# Stepwise changes to a minibinder against an HTH LytTR-type domain

The target is an HTH LytTR-type domain-containing protein from Bacteroidota.

Target sequence: MKKIPLHKDDIQLIRQTIFSATQYIFIPVERSFLRLFLCDIIWIEAAGSYVKFHTFHGIYLSLFNLKEAMNRLPADKFSRINQSVIINIIWIDWFDKDQMILANGLPFGFGKDGKKDLIQKIYIL

Starting binder: DIDRPDHVSRVPLRSTGETLRLEFGYDEDGNIAVDAEYPAGDYSEAQQRELSREILRAIGLAIVEVYPMSELRPILDDEKPLSTVLIVAEQ

All structures and binding outcomes are computed by a model rather than measured.

## Step 1: Arg53 to Val, Arg57 to Leu, Leu61 to Ile, Val88 to Ile

These changes to the starting binder, the first parent, count as a loss for predicted binding. On helix 1, both arginines hydrogen-bond to the backbone of target Ile92, and Arg57 also bonds to target Ile90 and forms a salt bridge with target Asp93. Valine and leucine side chains can do none of this, which probably explains the loss. Ile61 also loosens the contact with target Thr17, while Ile88 adds one with target Ile4.

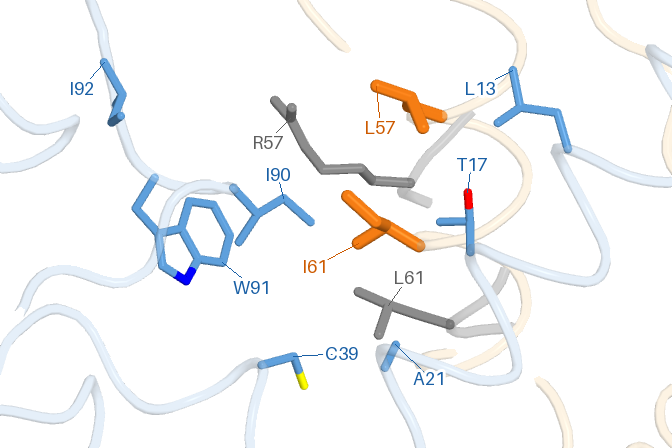
Arg57 to Leu and Leu61 to Ile near target Thr17, Ile90 and Trp91, with old side chains gray, new ones orange and target residues blue. These views use one predicted model apiece and draw its polar contacts as dashes; the text follows the consensus of the predictions, so the two can differ.

## Step 2: Arg14 to Ser, Leu56 to Gln, Asp78 to Gly, Val88 to Leu

This variant is predicted to be a far weaker binder than the parent, and the model cannot place it reliably. In the parent, Leu56 on helix 1 sits among target Leu6, Asp10, Leu13 and Ile14, a mostly nonpolar patch that may suit glutamine poorly. Gly78 also removes a side chain that meets target Arg15.

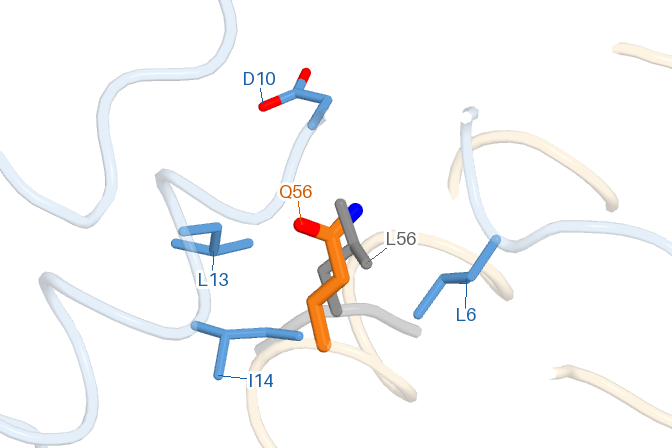
Leu56 to Gln beside target Leu6, Asp10, Leu13 and Ile14.

## Step 3: Leu56 to Arg, Gly60 to Val, Asp78 to Ala, Val88 to Gln

Predicted binding after these changes is sharply reduced, with no dependable bound structure. Arg56 brings a charge to the same nonpolar patch. The parent's Gly60 lightly brushes target Ile14, Thr17 and Ile18, so a side chain there may hold helix 1 away from the target.

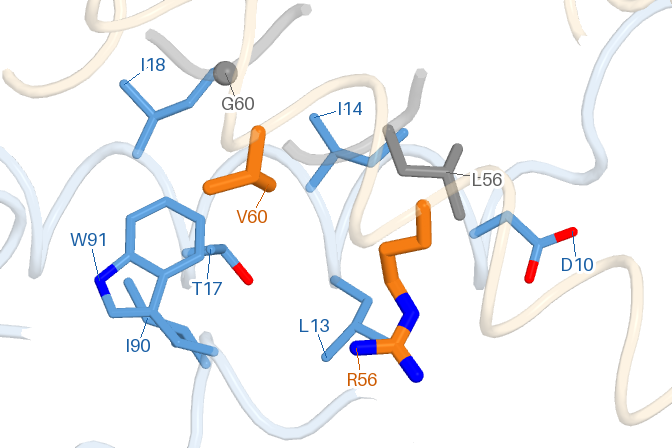
Leu56 to Arg and Gly60 to Val near target Leu13, Ile14, Thr17 and Ile18.

## Step 4: Leu56 to Tyr, Ile59 to Phe, Gly60 to Asp, Val88 to Tyr

The variant is expected to engage the target far less strongly than the parent, and its placement is uncertain. Binder positions 56, 59 and 60 all border target Ile14. Two aromatic rings and a carboxylate may crowd a surface that smaller, nonpolar residues fit.

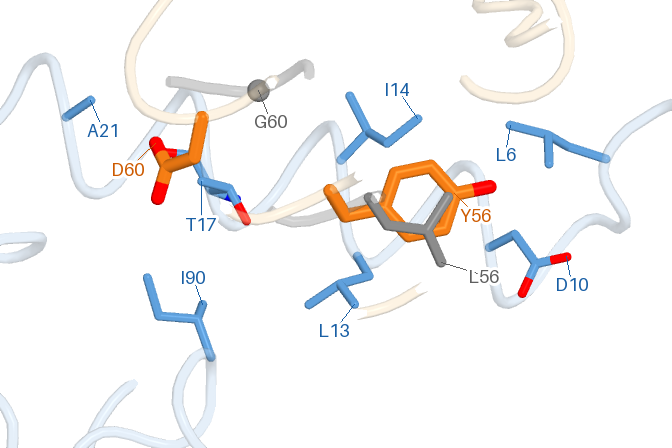
Leu56 to Tyr and Gly60 to Asp, laid onto the parent's pose near target Leu13, Ile14 and Thr17.

## Step 5: Ile2 to Val, Val64 to Leu, Met69 to Pro, Asp78 to Ala

This set is a large loss for predicted binding and yields no trustworthy complex. The parent's Val64 rests against target Ile18, Ala21 and Thr22, where leucine may be too long. Proline could also distort helix 2, where Met69 meets target Thr22.

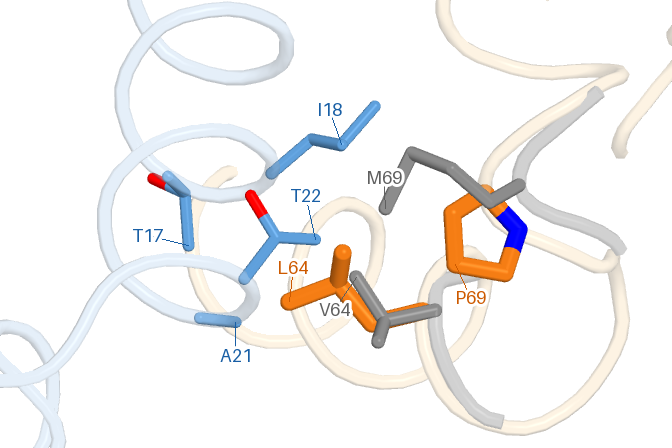
Val64 to Leu and Met69 to Pro, laid onto the parent's pose by target Ile18, Ala21 and Thr22.

## Step 6: Tyr38 to Phe, Arg53 to Trp

This variant is a much weaker predicted binder than the parent. Trp53 keeps none of the arginine's contacts with target Leu13, Ile92 and Asp93, and binder Arg57 also loses target Leu13. Tyr38 on strand 3 only grazes target Ile4 in the parent, so position 53 is the likelier cause.

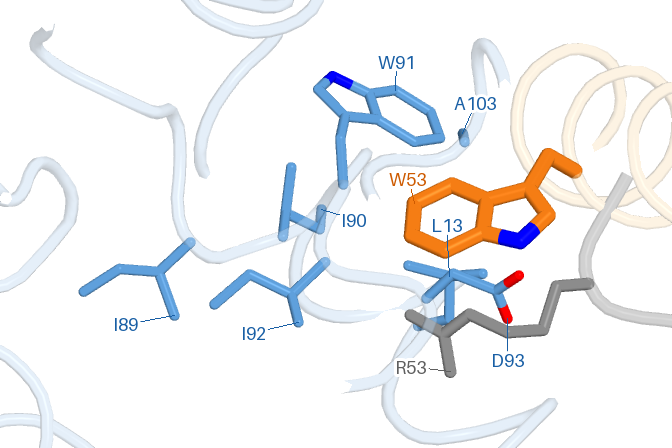
Arg53 to Trp near target Leu13, Ile92 and Asp93.

## Step 7: Arg53 to Phe, Leu56 to Gln, Leu72 to Ile, Val88 to Lys

Modelled binding after these changes falls steeply, and no reliable arrangement emerges. Phe53 cannot make the arginine's hydrogen bond to target Ile92, and Gln56 again puts a polar group beside target Leu13 and Ile14. Either could be responsible, though neither is tested alone.

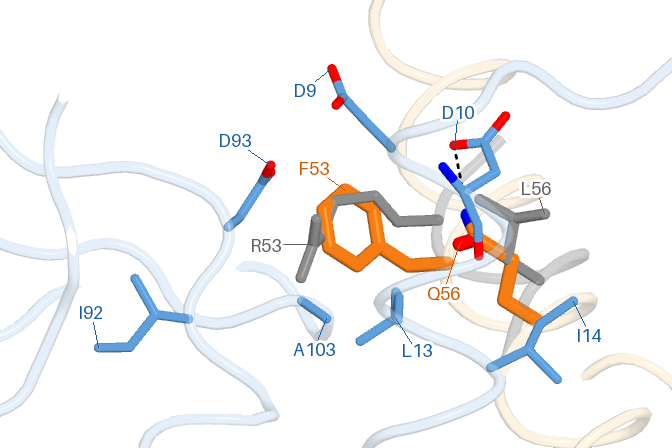
Leu56 to Gln and Arg53 to Phe near target Leu13, Ile14, Ile92 and Asp93.

## Step 8: Ile87 to Val, Glu90 to Leu

The variant is predicted to engage the target less strongly than the parent. On strand 4, Ile87 touches target Met1, whereas Val87 pairs with the backbone of target Ile4 and meets target Leu6. Those are Leu86's partners in the parent, suggesting that the strand slips out of register. Binder position 90 has no lasting contact in either form.

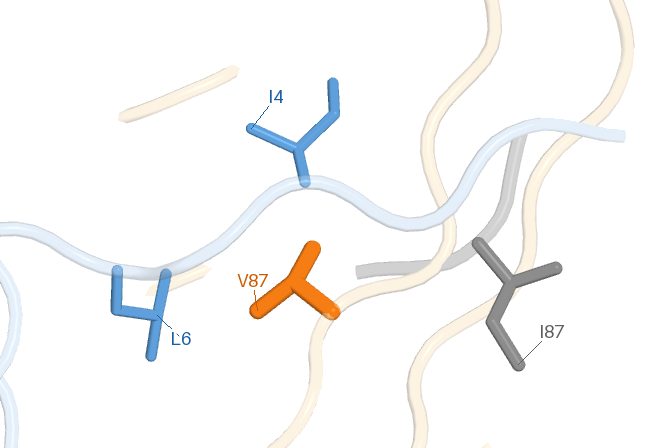
Ile87 to Val beside target Ile4 and Leu6, with the parent laid onto the new pose.

## Step 9: Glu50 to Arg, Leu61 to Met, Leu72 to Val, Leu76 to Met

These changes count as a win for predicted binding, and the variant becomes the parent. On helix 1, Arg50 replaces a negative charge lying close to target Asp93, plausibly relieving repulsion. The longer, flexible Met61 keeps target Thr17 and Cys39 and also reaches Trp91. On helix 2, Val72 still skims target Ile18, and Met76 retains target Ile18 and Phe19. The gain cannot be assigned to any single change.

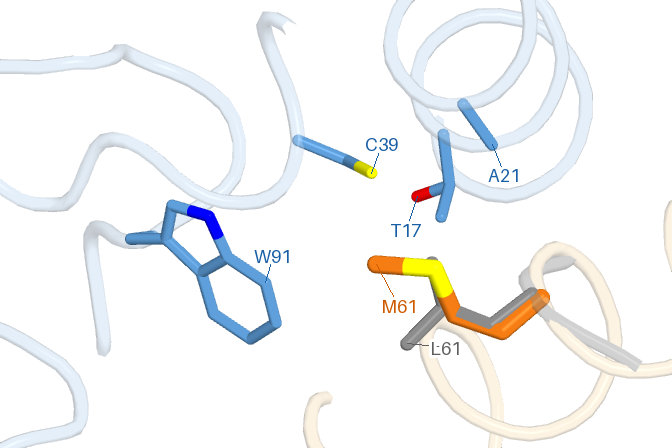
Leu61 to Met among target Thr17, Ala21, Cys39 and Trp91.

## Step 10: Leu56 to Asp, Ile87 to Met

This variant is predicted to be a far weaker binder than the new parent and has no credible docked position. Asp56 would place a negative charge against target Leu6, Leu13 and Ile14, and near target Asp10. That seems more disruptive than Met87, which replaces a nonpolar neighbor of target Met1 with another.

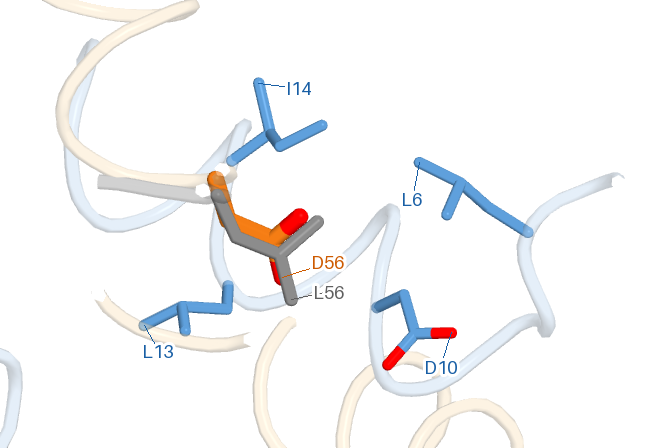
Leu56 to Asp, laid onto the parent's pose among target Leu6, Asp10, Leu13 and Ile14.

## Step 11: Leu56 to Gln, Met61 to Glu, Ile63 to Leu, Met69 to Pro

Expected binding after these changes is greatly reduced, and the modelled complex is unreliable. Gln56 and Pro69 recur from earlier steps. Glu61 adds a carboxylate where methionine lies against target Thr17, Cys39 and Trp91, none of which can balance the charge.

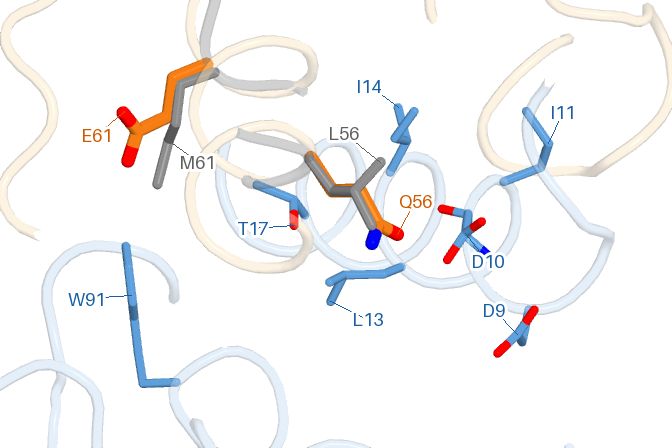
Leu56 to Gln and Met61 to Glu, laid onto the parent's pose near target Leu13, Ile14, Thr17 and Trp91.

## Step 12: Met76 to Leu, Asp78 to Val

The variant is predicted to engage the target about as strongly as the parent, which is retained. Leu76 covers target Ile18 and Phe19 just as methionine does. In the following loop, Val78 gives up the salt bridge that Asp78 makes with target Arg15 in this parent but stays in contact, suggesting that the charge is dispensable.

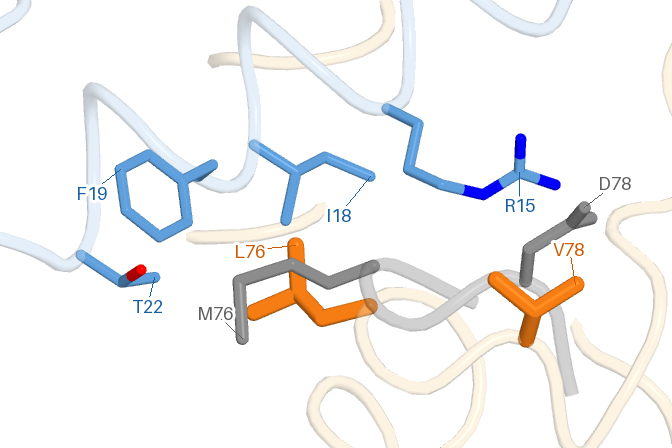
Met76 to Leu and Asp78 to Val beside target Arg15, Ile18 and Phe19.

## Step 13: Arg14 to Ala, Asp78 to Glu

This pair is a large loss for predicted binding. Glu78 touches target Arg15 without a salt bridge, and binder position 14 has no stable contact before or after. Elsewhere, binder Arg50 and Arg53 lose target Asp93, and Arg53 loses target Leu13. The local contacts do not explain that loosening.

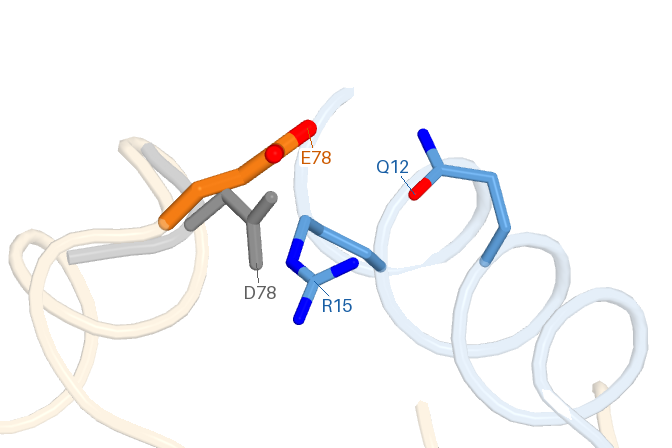
Asp78 to Glu near target Gln12 and Arg15, with the parent laid onto the new pose.

## Step 14: Met61 to Asn, Val88 to Leu

This variant is a much weaker predicted binder than the parent. The short, polar Asn61 loses target Cys39 and Trp91 and only grazes Thr17 and Ala21. Binder Arg53 also loses its hydrogen bond to target Ile92, and Arg57 its salt bridge to target Asp93. Leu88 preserves valine's contacts with target Lys2 and Ile4, which points to position 61.

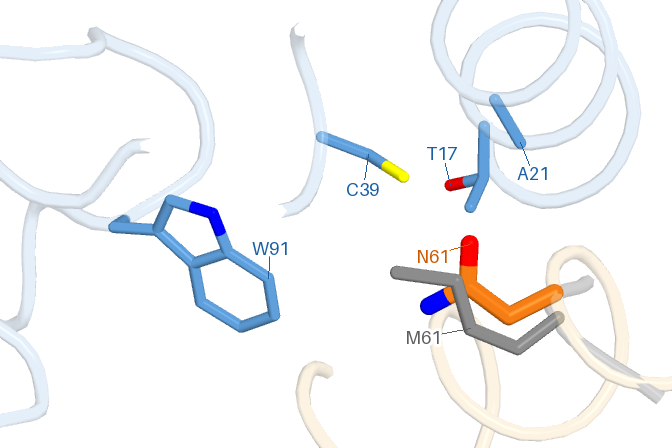
Met61 to Asn near target Thr17, Ala21, Cys39 and Trp91.

## Step 15: Met69 to His, Asp78 to Leu

Predicted binding after these changes improves, and both carry forward into the next parent. His69 gives up the contact with target Thr22, while Leu78 lies against target Arg15 without the salt bridge. Binder Leu56 also loses target Leu6. Leucine may suit the nonpolar stem of the arginine, but the contacts do not account for the gain, and neither change is isolated.

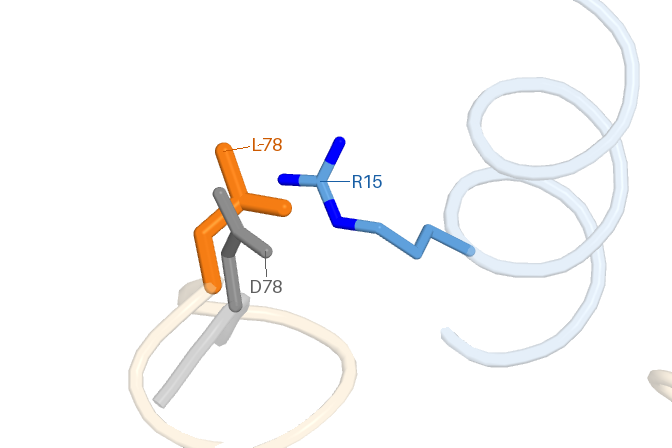
Asp78 to Leu beside target Arg15.

## Step 16: Arg57 to Tyr, Ile59 to Asn, Gly60 to Met, Leu86 to Ile

The variant is expected to engage the target far less strongly than the parent, and the model finds no convincing placement. Tyr57 cannot reproduce the arginine's polar network with target Ile90, Ile92 and Asp93. Asn59 puts an amide against target Ile14, and Met60 adds bulk where glycine may permit a close approach.

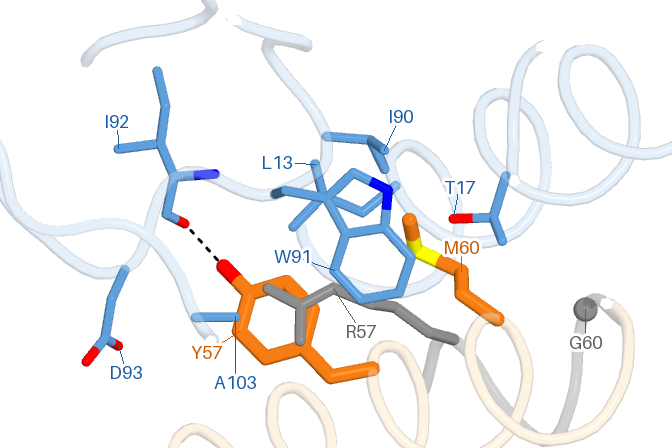
Arg57 to Tyr and Gly60 to Met near target Thr17, Ile90, Ile92 and Asp93.

## Step 17: Asp1 to Glu, Arg53 to Ile, Gly60 to Phe, Ile75 to Asp

This set is a heavy loss for predicted binding and leaves the bound geometry unresolved. Ile53 removes the side chain that bonds to target Ile92, and Phe60 may collide with the target helix. Glu1 keeps the charge that pairs with target Lys3, and position 75 bonds to target Arg15 through its backbone, so these two are less obvious causes.

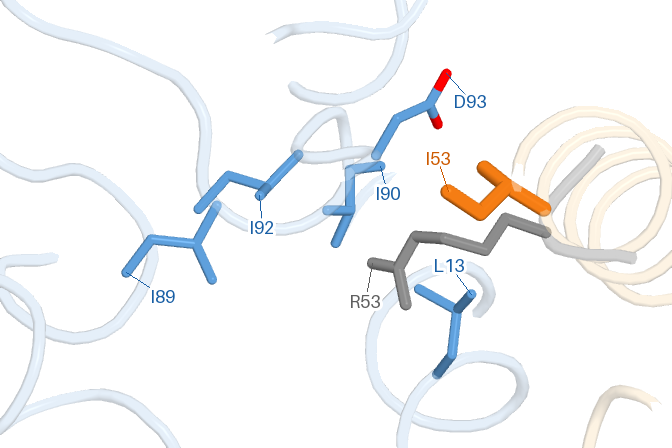
Arg53 to Ile, laid onto the parent's pose near target Leu13, Ile92 and Asp93.

## Step 18: Tyr38 to Met, Met76 to Val, Ile87 to Tyr, Val88 to Tyr

This variant is predicted to be a far weaker binder than the parent, and it shifts on the target. Neither new tyrosine holds a contact, so strand 4 loses target Met1 and its backbone pairing with target Lys2. The shorter Val76 leaves target Ile18 and Phe19 for Ile11, and binder Ile75 and Leu78 release target Arg15.

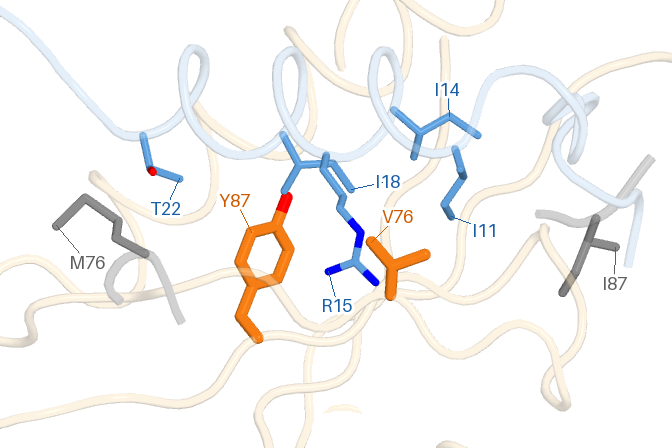
Met76 to Val and Ile87 to Tyr, with the parent laid onto the new pose and target Ile11, Arg15 and Ile18 drawn.

## Step 19: Leu78 to Gly, Leu86 to Phe

Predicted binding after these changes is reduced, and the parent stays. Gly78 loses target Arg15, while Phe86 reaches target Leu6, Ile11 and Ile14 but drops the backbone bond to target Ile4. The binder shifts, pairing Tyr38 with target Lys2 and pulling Met76 off target Ile18 and Phe19. The new contacts apparently do not compensate.

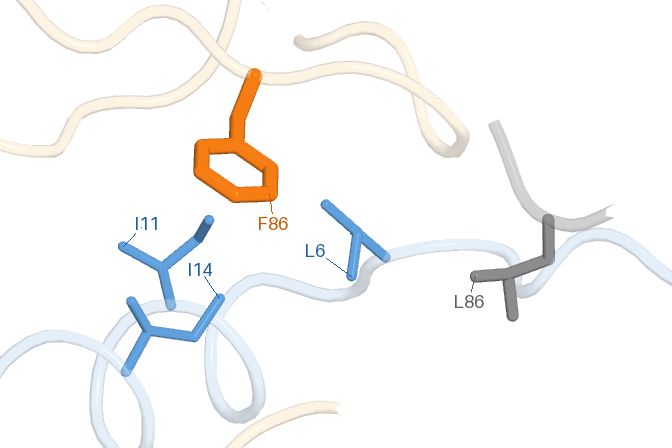
Leu86 to Phe near target Leu6, Ile11 and Ile14, with the parent laid onto the new pose.

## The best design

The best design comes from step 15 and carries Arg50, Met61, His69, Val72, Met76 and Leu78. It is predicted to bind far better than the starting binder, with a confidently modelled interface.

Final sequence: DIDRPDHVSRVPLRSTGETLRLEFGYDEDGNIAVDAEYPAGDYSEAQQRRLSREILRAIGMAIVEVYPHSEVRPIMDLEKPLSTVLIVAEQ

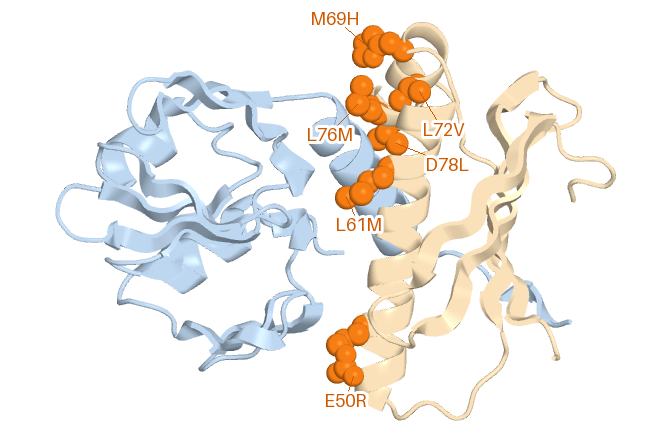
The final complex, with the target pale blue, the binder pale orange and side chains that differ from the start as orange spheres.

## What the target wants from a binder

The predictions favor a nonpolar face against the target helix running from Asp10 to Thr22. The binder supplies it with Leu56, Ile59, Ile63 and Val64, glycine at 60, and methionine or leucine at 76. Position 61 appears to need a long nonpolar side chain, with methionine reaching target Trp91.

Beside this face, the predictions favor binder Arg53 and Arg57, which bond to the target backbone at Ile90 and Ile92 and meet Asp93. Arginine at binder position 50 and leucine at 78, against target Arg15, each belong to an improving set. Aliphatic residues at binder positions 86 to 88 accompany the backbone pairing with target Lys2 and Ile4.

The predictions disfavor polar or charged residues at binder positions 56 and 61, any tested side chain at 60, loss of Arg53 or Arg57, proline at 69 and aromatic rings at 86 to 88. Because every step combines changes, these preferences remain inferences.